Reading a Minibinder Interface on a Helix-Turn-Helix Regulator, Mutation by Mutation

The most distinctive feature of this site is a phenylalanine on one of the target's helices, a large aromatic side chain that several binder residues contact at once. The target is a helix-turn-helix transcriptional regulator from Bacteria, and the sequence used here may be only one domain of it. Proteins of this family typically use the helix-turn-helix to bind DNA.

Target sequence: MKCAARRRIVDLGKVFAALADDSRRKVIASLAADSEDQEHACGSFDLPVKKATRTHHFRVLREAGLVVQRDHGNGSTLRLRRTDIEEHCPGLLRILVTERDDQAGLGDSGGPGAPGEGRTEP

Starting binder, a minibinder of 65 residues: PSKEEVADLLQEVLEEKDIVVKKSPDPEYAREFMSIFRLYIAGDYDEAAEKARRYLEKLRRKRNQ

The two are predicted to dock like this:
């Protein structure tokens, strides 16, 4: 049995359970909106939850095969497993991005997350 | 229908939708999938399966056009 042929067996139940949470869908949608699939610092996601809950969310996403987490000594990053997701759940990422865009279009708050009231940041 | 059967239906919806959207993009497909997905998350498997099957019929008709 070849390791490449079994890279990561996608468990649909795990994938859909991982996406049941609003925060986890937001993380995936943010990653999916980056067409270059760059690494994103784990702290860069605007999640209104405690650090322990954030760590749990990232573990769930990782165990479902949706992201790769890398440790850099000074923090961790996430990268979307786009190719695997598109193979097993084609078009799902576009659905999540569309959901995010529709939710953002409902309010005057506009863009993703608060922009910091337009103040200059150091 | 079981949770697993509904999950398989959701995957079928994704596969058919992906083919149809590539031929004729329509943002309504995202809302339809999320509608079914929310039923699945809530545990309303009978309703989720009903909606998924009906939507699959629609998608398969569009695919064959």
């Amino acid at each position: 049995m070849k390791c490449a042929a079994r890279r990561r067996i996608v468990d649909l139940g795990k994938v859909f359970a991982a996406l049941a949470d609003d925060s986890r869908r937001k993380v995936i949608a943010s990653l999916a909106a980056d067409s270059e699939d760059q690494e994103h610092a784990c702290g860069s996601f605007d999640l209104p939850v405690k650090k322990a809950t954030r760590t749990h969310h990232f573990r769930v996403l990782r165990e479902a095969g949706l992201v790769v987490q890398r440790d850099h000594g000074n923090g961790s990053t996430l990268r979307l497993r786009r190719t695997d997701i598109e193979e097993h759940c084609p078009g799902l990422l576009r659905i999540l991005v569309t959901e995010r865009d529709d939710q953002a279009g409902l309010g005057d708050s506009g863009g993703p997350g608060a922009p910091g009231e337009g103040r200059t940041e150091p | 229908p079981s949770k697993e059967e509904v999950a398989d239906l959701l995957q079928e919806v994704l596969e058919e939708k992906d083919i149809v959207v590539k031929k004729s993009p329509d943002p309504e497909y995202a809302r339809e999938f999320m509608s079914i997905f929310r039923l699945y998350i809530a545990g309303d498997y009978d309703e989720a399966a009903e909606k998924a099957r009906r939507y699959l019929e629609k998608l398969r008709r569009k695919r064959n056009q």

That phenylalanine is the target's Phe16. In the starting model, Ala7 and Leu10 from the binder's helix 1 and Phe37 and Tyr40 from its helix 2 all rest against it. Around it lie three other kinds of surface. One is a greasy helical patch, the target's Leu92 and Ile95, which meets the binder's Leu14, Ala30, Phe33 and Met34. Another is a loop containing the target's Cys89 and Pro90, which faces Leu14, Glu15 and Asp18 of the binder. The third is charged: the target's Glu99 forms a salt bridge with the binder's Arg38, and the target's Asp102 lies close by.

Both the structures and the changes in binding described below come from computation; none has been measured in the laboratory. Each mutant is compared with the current lead, which is the starting design until a mutant replaces it.

The first mutation is Phe37→Leu, in helix 2 of the binder. Phe37 sits against the target's Phe16 and Leu19. The mutant is predicted to bind worse, so the starting design remains the current lead. Leu37 still reaches Phe16 but no longer meets Leu19. A likely reason is that leucine is smaller than phenylalanine and lacks its aromatic ring, so it covers less of this greasy surface.

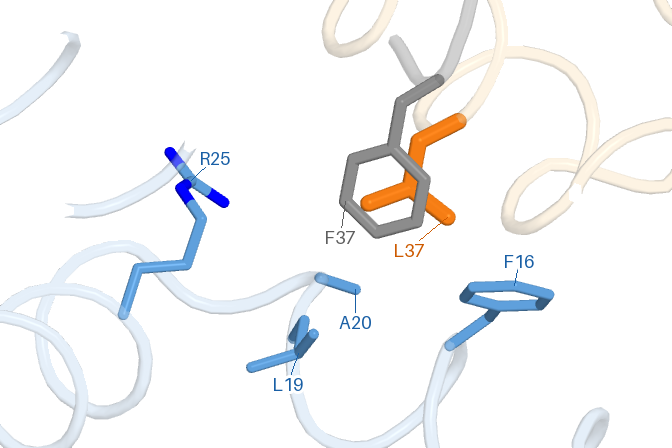
Phe37→Leu, with the old side chain in gray, the new one in orange and the target's Phe16, Leu19, Ala20 and Arg25 in blue. Here and below, any dashes link polar atoms that lie close in one sampled model; the description keeps to bonds found in a majority of the models.

Val21→Ile changes a residue in helix 1 of the binder that makes only slight contact with the target's Arg94. This mutant is predicted to bind about as well as the current lead, which is kept. Ile21 does settle against Arg94, yet the fuller contact brings no visible benefit. Perhaps one extra carbon beside a charged side chain simply adds little.

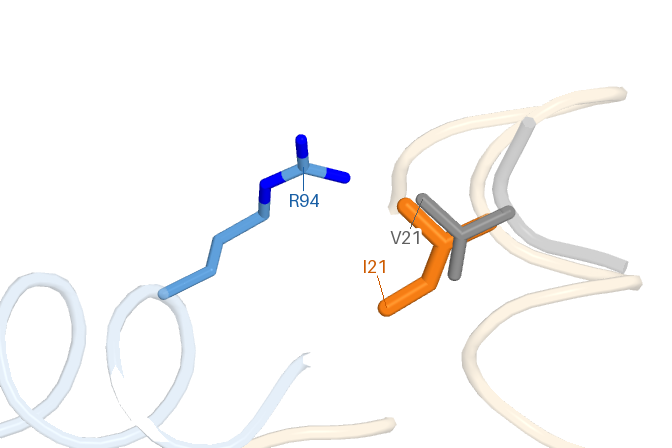
Val21→Ile beside the target's Arg94.

Tyr40→Phe, in helix 2, removes a single hydroxyl group from a residue that rests on the target's Phe16. The prediction is much worse binding, and the current lead stands. Phe40 has little contact left with Phe16, even though its ring is the same size. The hydroxyl is the only chemical difference, so the polar end of the side chain probably matters here, though the contacts don't show how.

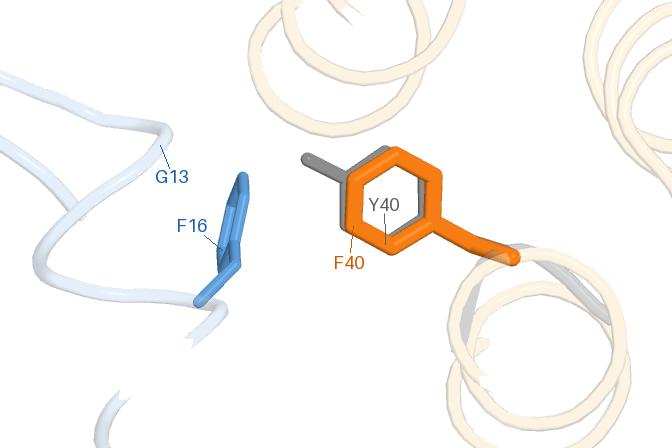
Tyr40→Phe near the target's Gly13 and Phe16.

Phe33→Leu also lies in helix 2, where Phe33 covers the target's Leu92 and Ile95. The mutant is predicted to bind much worse and is not carried forward. The model can't place this complex with confidence, so no new contacts can be read from it. Leucine is still greasy, which suggests that the size or aromatic ring of phenylalanine is what this spot needs.

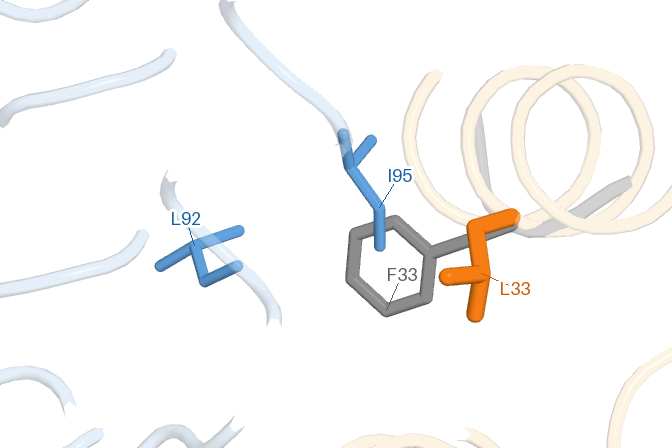
Phe33→Leu, with the variant laid onto the earlier design's pose, near the target's Leu92 and Ile95.

Arg31→Thr affects a helix 2 residue that only grazes the target's Asp102. Despite that light contact, the mutant is predicted to bind much worse, and the current lead is unchanged. Again the modelled pose is too uncertain to interpret. Threonine is short and uncharged, so a plausible cause is the loss of a positive charge near the negative Asp102.

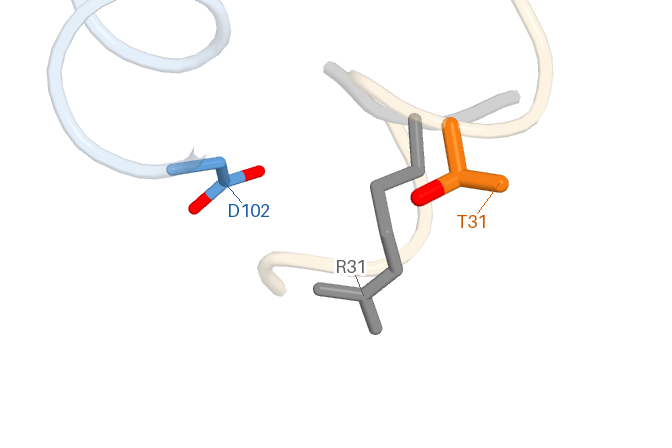
Arg31→Thr near the target's Asp102.

Ala30→Ser is a small change in helix 2, at a residue lying against the target's Ile95 and Thr98. This mutant is predicted to bind better than the starting design and becomes the current lead. Ser30 keeps both contacts. Elsewhere, Arg31 now sits against the target's Asp102, while Phe33 loses its contact with Leu92. Serine is nearly as small as alanine but polar, which may suit a spot bordered by the polar Thr98.

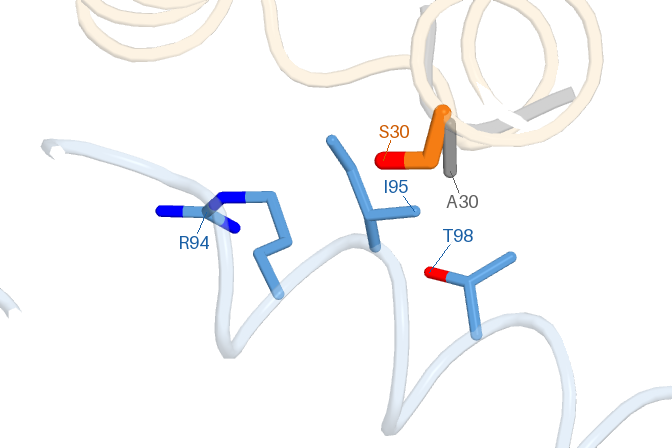
Ala30→Ser beside the target's Arg94, Ile95 and Thr98.

Ile41→Met, near the end of the helix 2 contact surface, replaces a residue that touches the target's Ala20. It is predicted to bind worse, so the Ser30 design stays the current lead. Met41 still touches Ala20, so the contact list doesn't explain the loss. One possibility is that methionine's longer, more flexible chain is harder to hold in place than isoleucine's compact one.

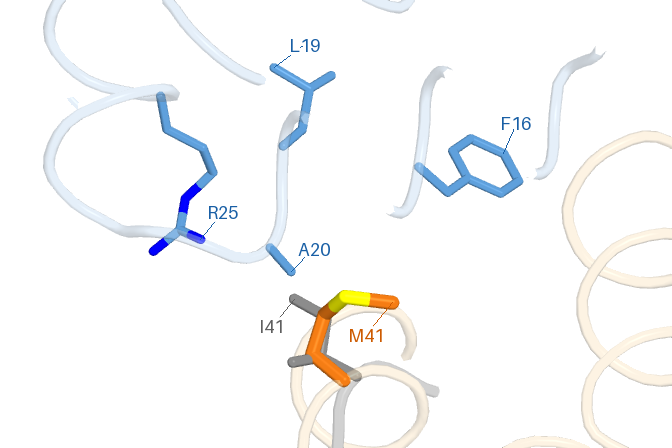
Ile41→Met near the target's Phe16, Leu19, Ala20 and Arg25.

Met34→Glu puts a negative charge into helix 2 where Met34 contacts the target's Ile95 and Glu99. The mutant is predicted to bind much worse and is set aside. No reliable pose emerges. The chemistry offers a simple inference: the new charge would lie near the like-charged Glu99 and beside the greasy Ile95, and neither is a good neighbor for it.

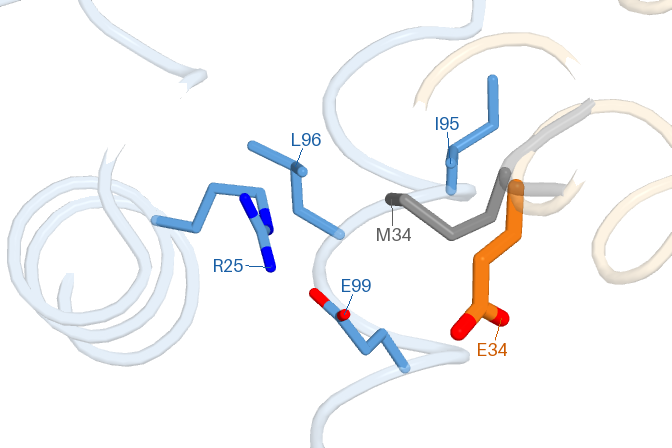
Met34→Glu, with the variant laid onto the earlier design's pose, near the target's Arg25, Ile95, Leu96 and Glu99.

Glu15→Ile goes the other way, replacing a charged residue with a greasy one in helix 1, where Glu15 rests on the target's Pro90. This mutant is predicted to bind much better and becomes the current lead, now carrying Ile15 and Ser30. Ile15 keeps the contact with Pro90, whereas Met34 no longer touches Glu99 and Arg31 no longer rests against Asp102, although a salt bridge joins that last pair. The likely gain is that a nonpolar side chain suits the nonpolar Pro90 better than a charged one.

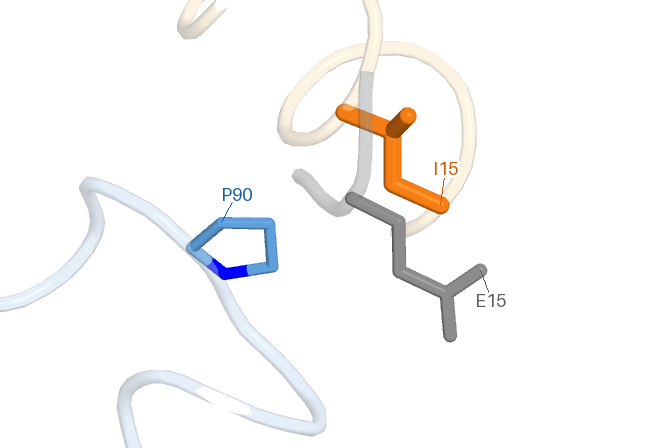
Glu15→Ile beside the target's Pro90.

Ile41→Met is now tested on the new lead, where Ile41 again touches the target's Ala20. Here too it is predicted to bind worse, and the lead is kept. Met41 touches both Ala20 and Arg25, but the salt bridge between the binder's Arg31 and the target's Asp102 disappears. The added contact evidently doesn't compensate, and the same doubt about a longer, more flexible side chain applies.

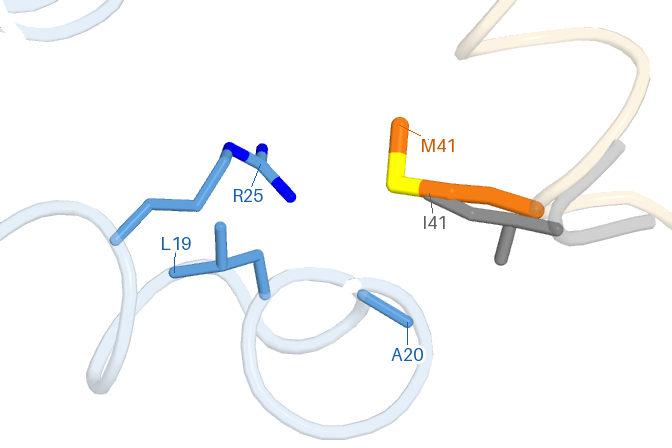
Ile41→Met, modelled on the newer lead, near the target's Leu19, Ala20 and Arg25.

Phe37→Gln returns to the helix 2 residue that lies against the target's Phe16 and Leu19. The mutant is predicted to bind much worse, so the current lead doesn't change. Its pose can't be modelled with confidence. Glutamine is polar and has no ring, a poor match for two greasy neighbors. Leucine, which is at least nonpolar, also falls short here, but by less.

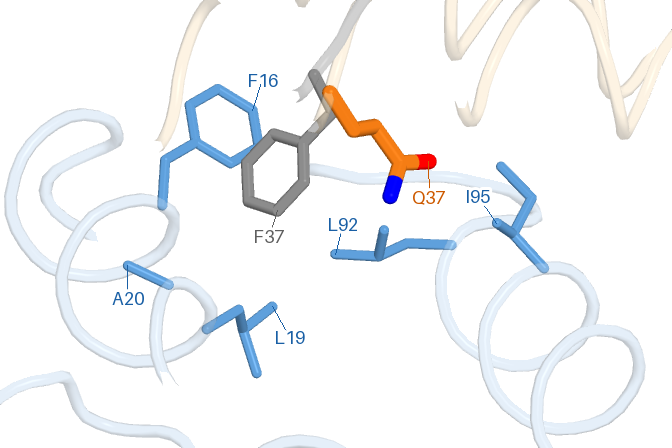
Phe37→Gln, with the variant laid onto the earlier design's pose, near the target's Phe16, Leu19, Ala20, Leu92 and Ile95.

Lys17→Gln removes a positive charge from helix 1, at a residue that lies along the target's Ile95. The result is a prediction of better binding, and this mutant becomes the current lead, with Ile15, Gln17 and Ser30 together. Gln17 actually has less contact with Ile95 than the lysine did, so contacts don't account for the gain. A cautious guess is that a charge beside a greasy residue is unfavorable, and a neutral side chain avoids that cost.

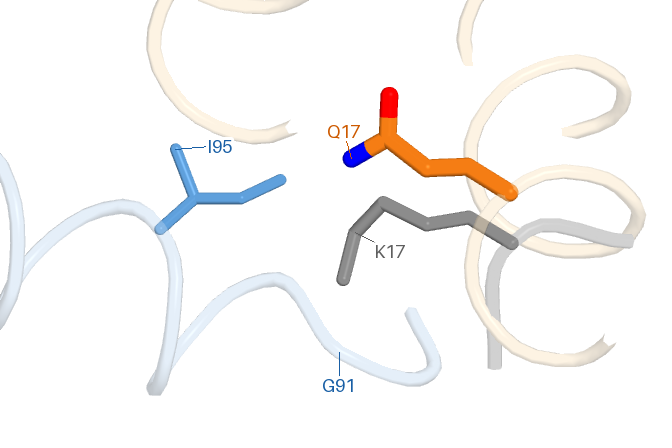
Lys17→Gln near the target's Gly91 and Ile95.

Tyr40→Arg revisits the helix 2 position resting on the target's Phe16, this time with a long, charged side chain. It is predicted to bind about as well as the current lead, which is retained. Arg40 only lightly touches Phe16 and Ala17. Phe33 regains contact with Leu92, while Leu14 loses its contact with Phe16. Arginine has no aromatic ring but does have a polar end, as tyrosine does and phenylalanine does not, so polarity may count for more than the ring here.

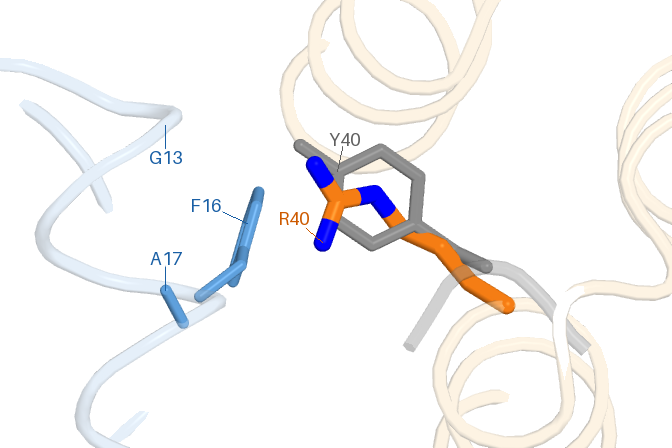
Tyr40→Arg near the target's Gly13, Phe16 and Ala17.

Gln11→Met alters a helix 1 residue that rests on the target's Leu12 and whose side chain hydrogen-bonds to the backbone of the target's His88. Binding is predicted to be about the same, so the lead stays in place. Met11 touches Leu12 and Cys89 but can't keep the hydrogen bond, and Ile15 loses its contact with Pro90. Greasy contact gained and polar contact lost may roughly cancel.

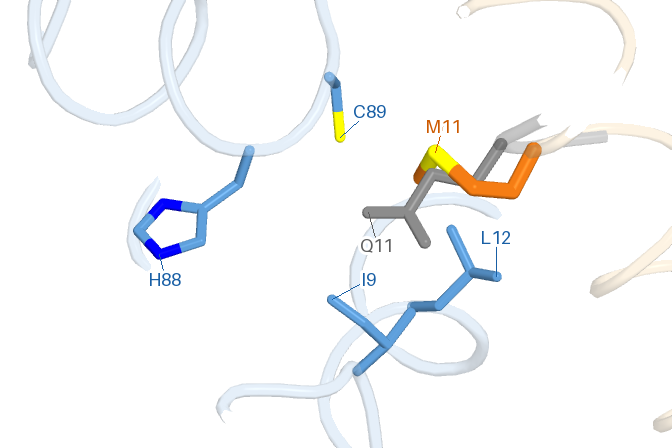
Gln11→Met near the target's Ile9, Leu12, His88 and Cys89.

Ile15→Phe enlarges the greasy side chain in helix 1 that sits on the target's Pro90. This mutant is also predicted to match the current lead without surpassing it, and it is not carried forward. Phe15 touches His88 as well as Pro90, and the binder's Arg38 no longer sits close to the like-charged Arg25 of the target. Both side chains are nonpolar, which is perhaps what matters most here, with the extra size adding little.

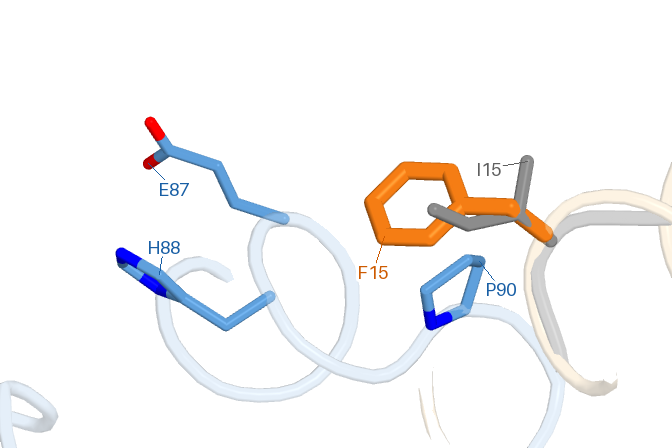
Ile15→Phe near the target's Glu87, His88 and Pro90.

Lys22→Arg swaps one positive residue for another at the end of helix 1, where Lys22 has no steady contact with the target. The mutant is predicted to bind about the same, and the current lead is kept. Arg22 finds no steady contact either. With the charge preserved and nothing touched, little change is to be expected.

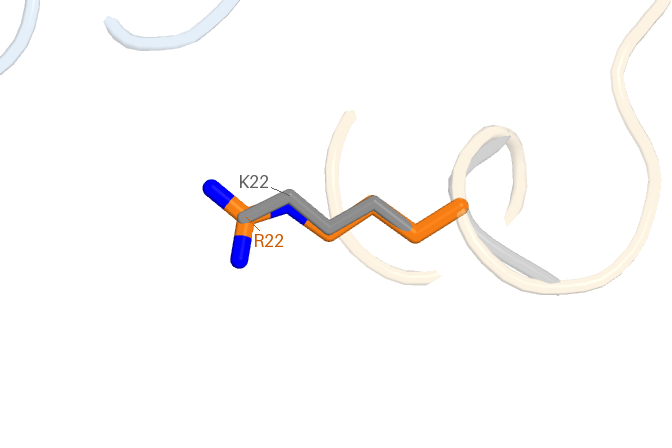
Lys22→Arg, with the old binder laid onto the new pose and no target residue close enough to be drawn.

Leu14→Asp places a negative charge in the middle of the helix 1 surface, where Leu14 contacts the target's Phe16, Cys89 and Leu92. It is predicted to bind much worse, and the lead is unchanged. The model gives no dependable pose. A small charged side chain can't replace leucine's greasy contact, which is the probable reason.

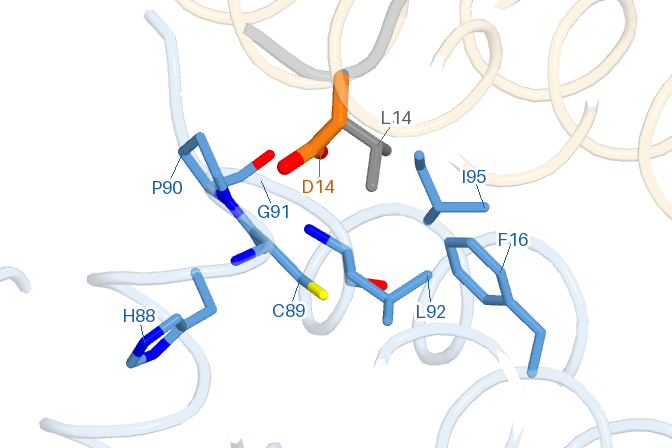
Leu14→Asp, with the variant laid onto the earlier design's pose, near the target's Phe16, His88, Cys89, Pro90, Gly91, Leu92 and Ile95.

The best design overall is therefore the one carrying Glu15→Ile, Lys17→Gln and Ala30→Ser. It is predicted to bind much better than the starting design, and its modelled interface is confident.

Final binder: PSKEEVADLLQEVLIEQDIVVKKSPDPEYSREFMSIFRLYIAGDYDEAAEKARRYLEKLRRKRNQ

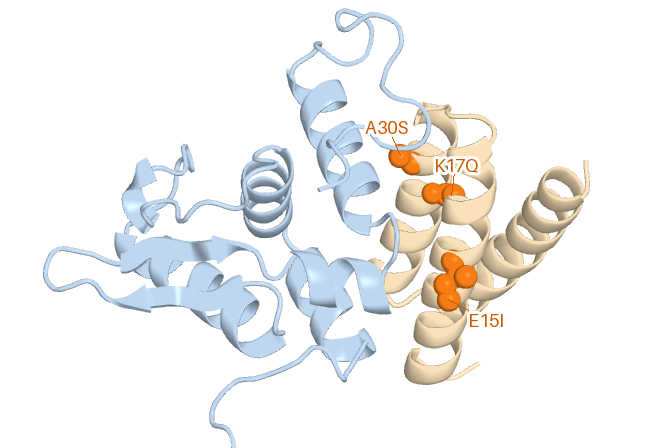
The whole final complex, with the target in pale blue, the binder in pale orange and the side chains that differ from the start shown as orange spheres.

What does this target want from a binder? Above all, the predictions favor greasy side chains of the right size around the target's Phe16, Leu92 and Ile95. Positions 33 and 37 favor phenylalanine: leucine loses ground at both, and glutamine fares still worse at 37. Position 14 favors leucine over aspartate, and position 34 favors methionine over glutamate, so negative charge is best kept out of this core. At position 41, isoleucine is preferred to methionine in both designs where the two are compared.

At the edge, the needs differ. Position 15, facing Pro90, favors a nonpolar side chain, and isoleucine and phenylalanine serve about equally. Position 31 favors arginine over threonine, consistent with a positive charge near Asp102. Position 30 favors a small polar serine, and position 17 a neutral glutamine, though the reason for the latter remains unclear. Position 40 seems to need a polar end, since tyrosine and arginine are both tolerated but phenylalanine is not. Those two were tried on different leads, so that lesson is tentative. Positions 11, 21 and 22 tolerate the single changes tried, making them less promising places to seek large gains.